# Mutating a minibinder against a Chloroflexota ester cyclase

The target was an ester cyclase from unclassified Chloroflexota, possibly a single domain of it.

Target sequence: MAIAQQQKTADTQTSNANDFRAAMASASARDHASFEAHLRDDVTFVNPMVGTVDKAGFRAFHTALWTGLPDINYKVERTVSEGDTVVGECTVTGTQRGELAGVPATNKWVKVPVIFIVDYENGKAKRWSSYLDTATLLRQIGAMK

Starting binder: SELYAQALFAALFMKNYLGLSFSEEAKKRAEKFISKPPESHSEEEIEEFLKEARKEIKKALKK

In silico complex, binder last:
Amino acid sequence: MAIAQQQKTADTQTSNANDFRAAMASASARDHASFEAHLRDDVTFVNPMVGTVDKAGFRAFHTALWTGLPDINYKVERTVSEGDTVVGECTVTGTQRGELAGVPATNKWVKVPVIFIVDYENGKAKRWSSYLDTATLLRQIGAMK
Amino acid sequence: SELYAQALFAALFMKNYLGLSFSEEAKKRAEKFISKPPESHSEEEIEEFLKEARKEIKKALKK
Repeated sequence: MAIAQQQKTADTQTSNANDFRAAMASASARDHASFEAHLRDDVTFVNPMVGTVDKAGFRAFHTALWTGLPDINYKVERTVSEGDTVVGECTVTGTQRGELAGVPATNKWVKVPVIFIVDYENGKAKRWSSYLDTATLLRQIGAMK
Repeated sequence: SELYAQALFAALFMKNYLGLSFSEEAKKRAEKFISKPPESHSEEEIEEFLKEARKEIKKALKK
């Protein structure tokens, strides 16, 4: 592998990781337009709770989530890059001051570790996957014992 | 189980929270799932419910 090709790959990985952190900051600000600027129009969002949806579905999910947690914060603990993929190890927090997943506001603190896996294409997210312990979330908001 | 938790989330979502519209049939299936004790569901029932629920949620979110 030529030295120029190795440097180009490393620069792309750094740019993608920085983009992921910026996207999480936009999501922490609950700014749909700023967050969506990081996404391709044909992005696929994958989530264990809602399955696979398109960009409009991603926005609808964020609207629902941010309504339930109007102080939501996505803290990026670290990232790992491989090829055009960024893995973000994150802690998502908030206070449930609104309805979330059909559960009325509890005013309880929510803290859930989430792994995001984001596949990049031309500097924008093409596939955004989320992995979390759903049972932990539901217990924290009182939807499960 | 985590599989049950995912299915329960989907069922709660299908009860038409946050302004999303689901068919009456989907709502009835969700209510029936919620009404049964957690231990009464086989893993196969949970998987099938979750598979169908995700289809309904995907459809509702595209609107």

All structures and binding effects described here were predicted by computation, not measured in a laboratory.

## E2N+F9M

The starting binder, the first template, had no reliable placement on the target, so its helix 1 residues Glu2 and Phe9 had no assignable partners. With E2N+F9M engineered in, it was predicted to be a looser partner. The mutant also lacked a clear pose, leaving no contacts to explain the loss.

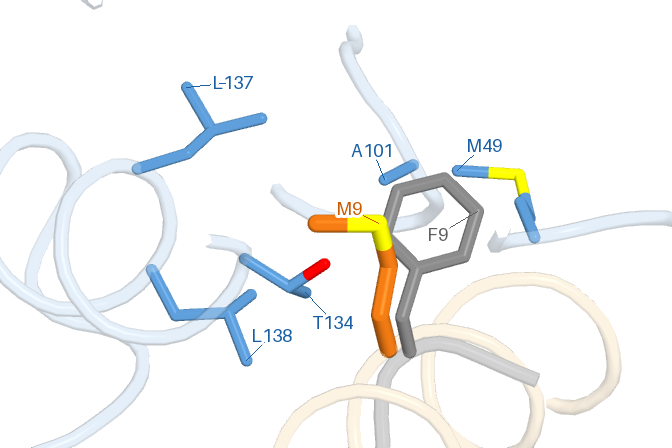
F9M near target Met49, Ala101 and Leu138, with the old side chain gray, the new one orange and target residues blue. Dashes in these pictures mark polar contacts in a single prediction; only those that persist from model to model count as bonds in the text.

## F9Y+R54W

This mutant added a hydroxyl to binder Phe9 and made Arg54, in helix 3, aromatic; neither had defined contacts. Applied to the template, the pair was computed to be roughly binding-neutral. Tyr9 lay against target Val50, Ala60, Phe61 and Ala64, and Trp54 against target Ala101 and Gly102, but this packing brought no clear advantage, and the template stayed.

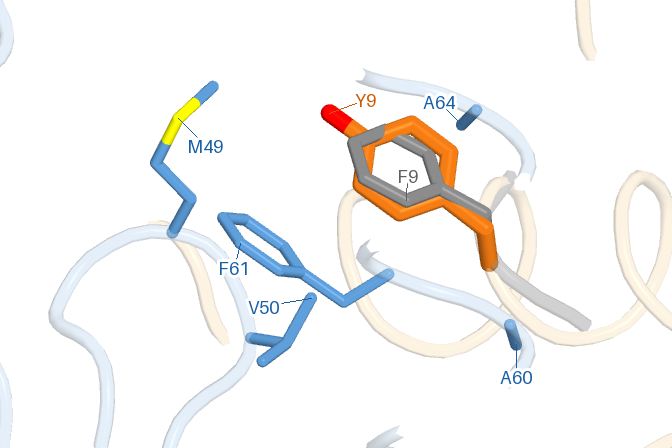
F9Y near target Val50, Ala60, Phe61 and Ala64, with the old binder laid onto the new pose.

## A5G+F13A

Binder Ala5 and Phe13, in helix 1 and without known partners, were both shortened. With these mutations applied, binding was expected to weaken. No dependable pose emerged, though glycine may have destabilized the helix while alanine gave up nonpolar surface.

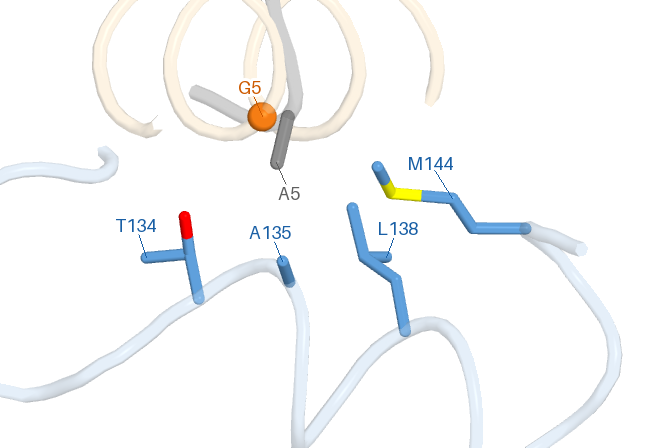
A5G beside target Thr134, Ala135, Leu138 and Met144.

## F9M+I57A

Methionine again replaced binder Phe9, and Ile57 in helix 3 was trimmed; neither had established contacts. The mutant showed a loss of predicted affinity. Its placement remained uncertain, so contacts offered no explanation.

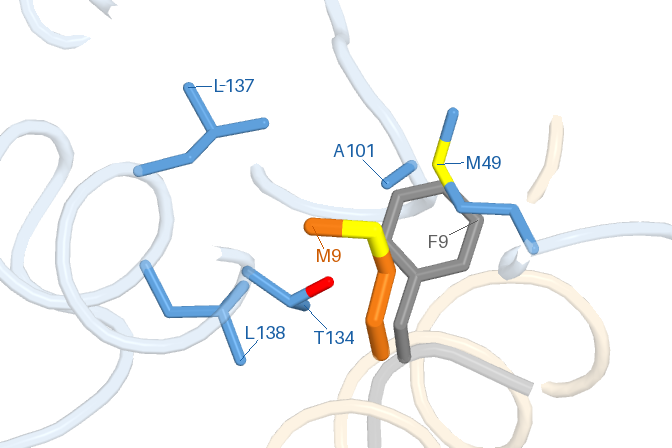
F9M among target Met49, Ala101, Thr134, Leu137 and Leu138.

## A5M+F9L

Binder Ala5 was enlarged and Phe9 made aliphatic, still without defined partners. Checked in silico, the pair looked like a wash and was not kept. The mutant was left without a settled position on the target, like its template.

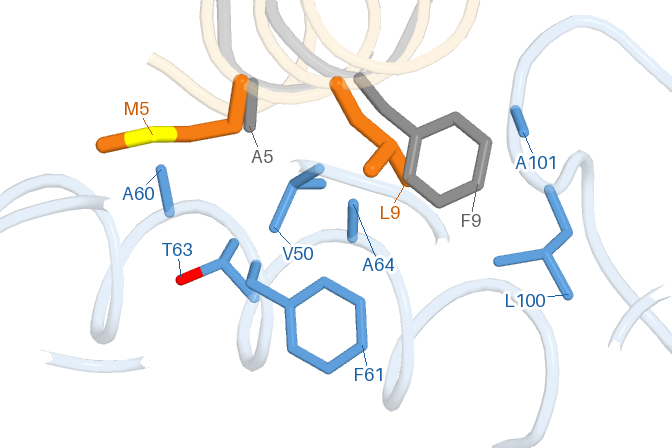
A5M and F9L near target Val50, Phe61 and Leu100, with the old binder laid onto the new pose.

## E52F+L61S

In helix 3, binder Glu52 became aromatic and Leu61 small and polar, neither having had assignable contacts. With these mutations, the complex was predicted to form far more readily, and the mutant became the template.

The binder now had a defined pose. Phe52 made no lasting contact, while Ser61 grazed target Val53, Asp54, Ala56 and Gly57. Serine may have fitted this spot better than the bulkier leucine, although an indirect contribution from Phe52 could not be excluded.

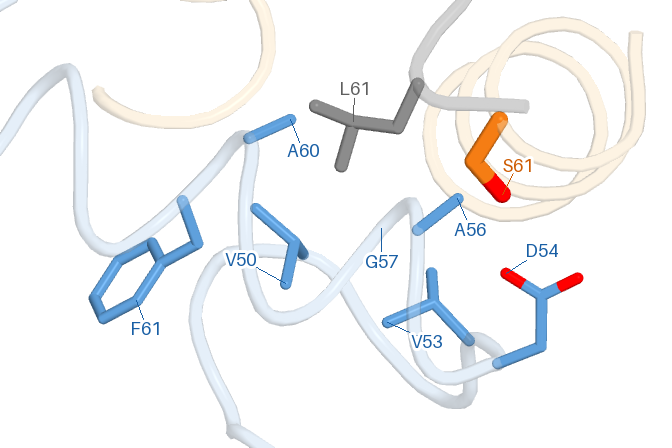
L61S beside target Val53, Asp54, Ala56 and Gly57.

## S35K+S61L

Binder Ser35, in helix 2 and off the interface, became lysine, while Ser61, brushing the target around Asp54, reverted to leucine. The target was predicted to find this mutant a looser partner.

Lys35 stayed unengaged. Leu61 rested on target Val53 and Gly57, but binder Phe9 lost target Leu100, and binder Phe13 lost target Val50 and Ala60. Leucine probably propped the binder away from these aromatic contacts.

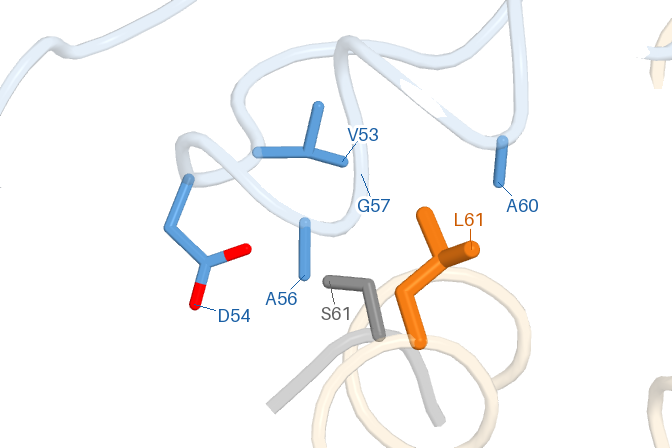
S61L near target Val53, Asp54 and Gly57.

## Y17H+K62S

Binder Tyr17, in a loop, lay against target Ala60, Thr63 and Ala64, and Lys62, in helix 3, only skimmed target Asp54. Applied to the template, Y17H+K62S favored predicted binding, and both mutations were carried forward.

His17 held no steady contact, but Ser62 hydrogen-bonded to target Asp54, and binder Phe9 gained packing against target Val50. A short, well-placed hydroxyl may have served better than a flexible lysine, though neither mutation was tested alone.

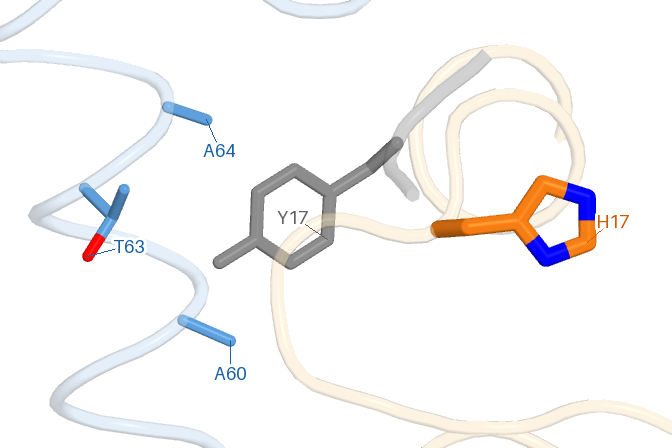
Y17H near target Ala60, Thr63 and Ala64.

## E2Q+K58Y+S61H

Binder Glu2, despite lying near the like charge of target Asp133, hydrogen-bonded to target Thr134 and the backbone of Thr134 and Ala135. In helix 3, Lys58 brushed target Thr52 and Val53, while Ser61 met target Val53 and bonded to the Asp54 backbone. When all three were replaced, binding was expected to weaken greatly.

No reliable pose survived. Weaker hydrogen bonds at position 2 or crowding by the new rings could have been responsible.

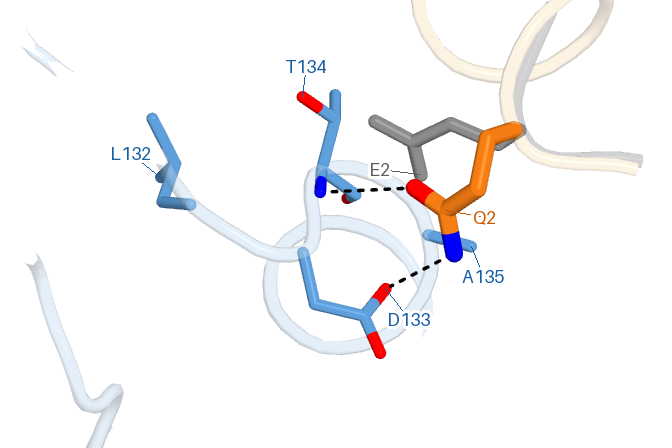
E2Q beside target Asp133, Thr134 and Ala135.

## E2D+L18E+H41Q

Binder Glu2, bonded to target Thr134 and Ala135, was shortened. Two binder loop residues also changed: Leu18, which touched target Ala64, and the unengaged His41. Predicted affinity was near parity, and the template stayed.

Asp2 kept the backbone hydrogen bonds, suggesting that either carboxylate suited this site. Glu18 and Gln41 made no steady contacts. Elsewhere, binder Leu8 and His17 gained target Ala143 and Ala60, respectively, while Phe9 lost target Ala101.

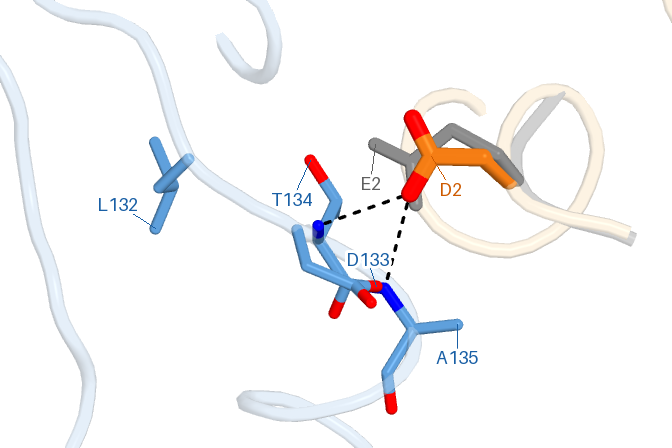
E2D beside target Asp133, Thr134 and Ala135.

## F9Y+S62H

Binder Phe9 nestled among target Met49, Val50, Phe61, Leu100, Ala101 and Leu138, and Ser62 bonded to target Asp54. Checked in silico, F9Y+S62H looked like a severe downgrade. The binder could no longer be placed with confidence, perhaps because a hydroxyl entered a nonpolar pocket as the serine's hydrogen bond was removed.

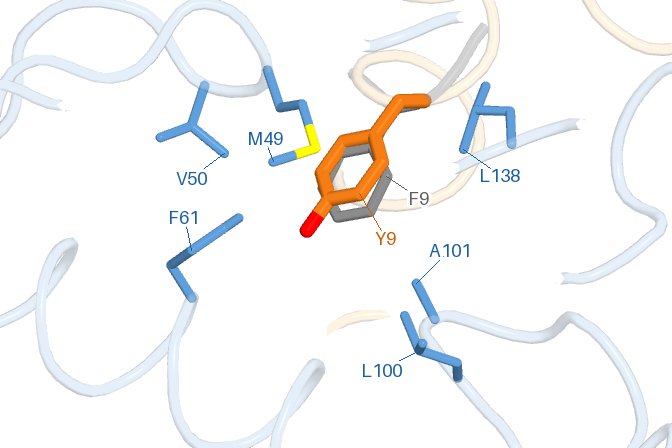
F9Y among target Met49, Phe61, Leu100 and Leu138, with the mutant laid onto the template's pose.

## E2A+Y4E

In helix 1, binder Glu2 bonded to target Thr134 and Ala135, and Tyr4 leaned on target Met144. After E2A+Y4E, the complex was predicted to form less readily. Neither new residue held a contact, presumably because alanine's side chain could not hydrogen-bond and glutamate was a poor partner for methionine.

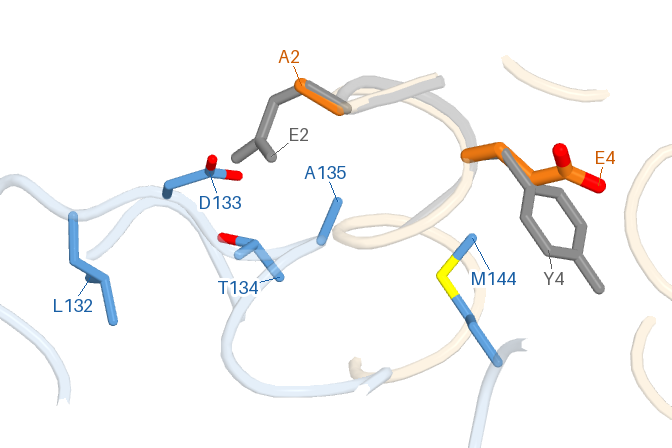
E2A and Y4E near target Asp133, Thr134, Ala135 and Met144.

## F9Y+F13M

Binder Phe9 filled its nonpolar pocket, while Phe13, one turn along, covered target Val50, Ala60, Phe61 and Ala64. With both replaced, the binder was modelled as a far looser partner. It lost its defined pose, suggesting that one or both phenyl rings had anchored the interface.

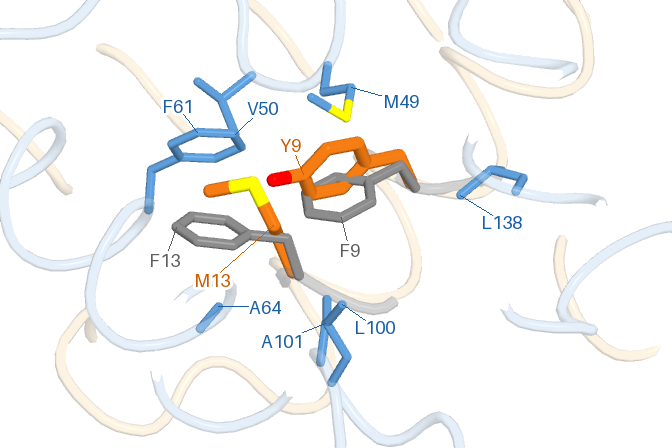
F9Y and F13M near target Val50, Phe61, Ala64 and Leu100, with the mutant laid onto the template's pose.

## L12D+S61L

Binder Leu12, in helix 1, lightly touched target Ala101 and Val103, while Ser61 engaged target Val53 and Asp54. Applied to the template, L12D+S61L strongly disfavored predicted binding. The pose became uncertain; a charge beside nonpolar residues may have compounded the added bulk at position 61.

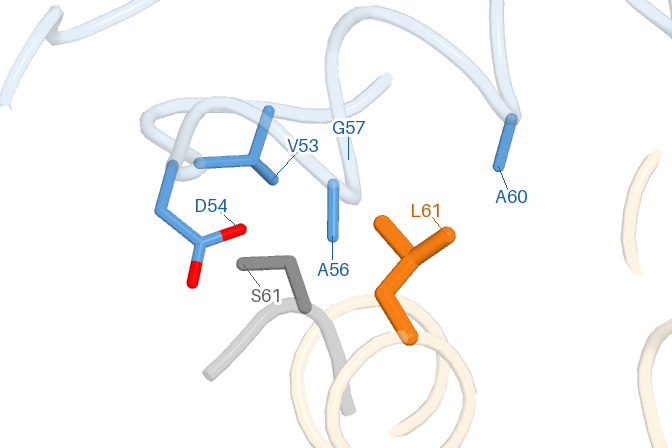
S61L beside target Val53, Asp54, Ala56 and Gly57.

## L12S+S61N

The same binder residues, Leu12 near target Ala101 and Ser61 bonded to target Asp54, received neutral polar replacements. With these applied, binding was expected to weaken sharply.

The binder shifted: Ser12 met target Val50, and Asn61 skimmed target Gly142 through Lys145. Binder Glu2, Ala5 and Gln6 lost their packing against target Asp133, Met144 and Thr134, respectively. Either mutation might have unsettled the earlier arrangement.

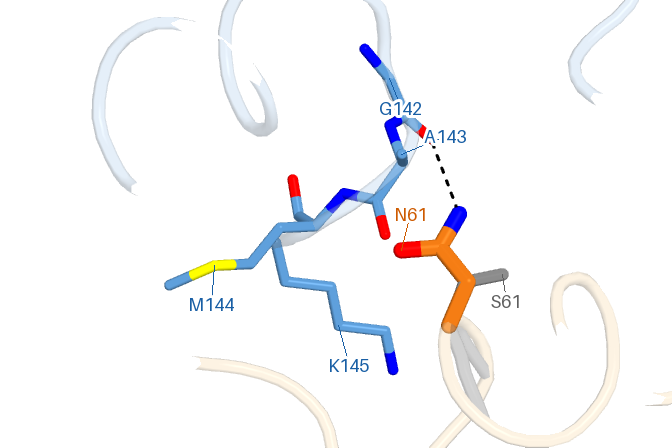
S61N near target Gly142, Ala143, Met144 and Lys145, with the old binder laid onto the new pose.

## L18K+S35K+P38E

Charged residues replaced binder Leu18, which touched target Ala64, and the unengaged Ser35 in helix 2 and Pro38 in a loop. The mutant showed a gain in predicted affinity and became the template.

Neither lysine held a contact, and Glu38 only grazed target Met144. Binder His17 now rested on target Ala60 and hydrogen-bonded to its backbone, but Phe9 lost target Val50 and Ala101, and Ser61 lost target Val53. These mixed changes did not clearly explain the gain.

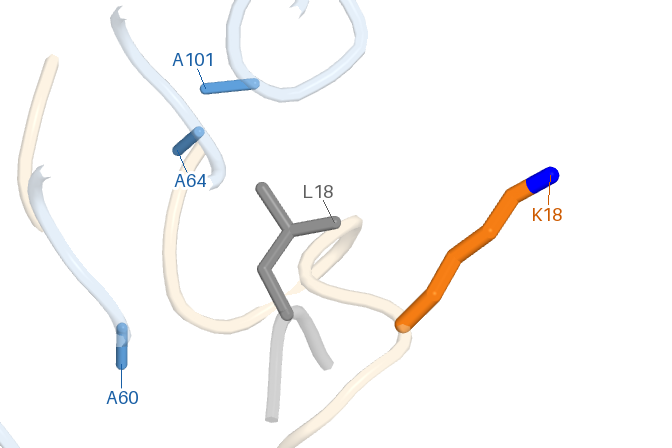
L18K near target Ala60, Ala64 and Ala101.

## The final design and the target's preferences

The best design combined Y17H+L18K+S35K+P38E+E52F+L61S+K62S. It had a confidently modelled interface and was predicted to bind far better than the starting binder.

Final sequence: SELYAQALFAALFMKNHKGLSFSEEAKKRAEKFIKKPEESHSEEEIEEFLKFARKEIKKASSK

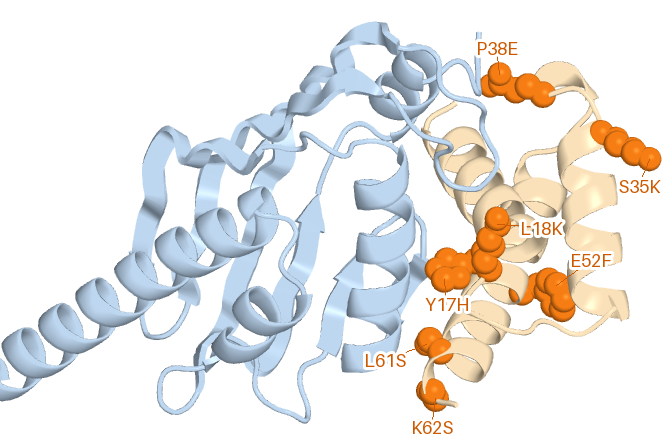
The final complex, with the target pale blue, the binder pale orange and side chains that differ from the start as orange spheres.

The predictions favored a nonpolar face on helix 1. Binder Phe9 sat against target Met49, Phe61, Leu100 and Leu138, and Phe13 against target Val50, Ala60, Phe61 and Ala64, with further packing from binder Tyr4, Ala5, Gln6, Leu8, Leu20 and Ile57. Around this core, polar side chains bonded to the target's backbone: binder Glu2 to Thr134 and Ala135, Asn16 to Ala101, His17 to Ala60, and Arg54 to Pro48.

They also favored a carboxylate at binder position 2 and serines at 61 and 62, although neither serine was among the final model's steady contacts. New charges were accommodated at the peripheral positions 18, 35 and 38. The changes to avoid were larger residues at 61, polar residues at 12, tyrosine at 9 once the pose was established, and loss of the rings at 4 or 13. Because every mutant combined mutations, each of these preferences remained an inference.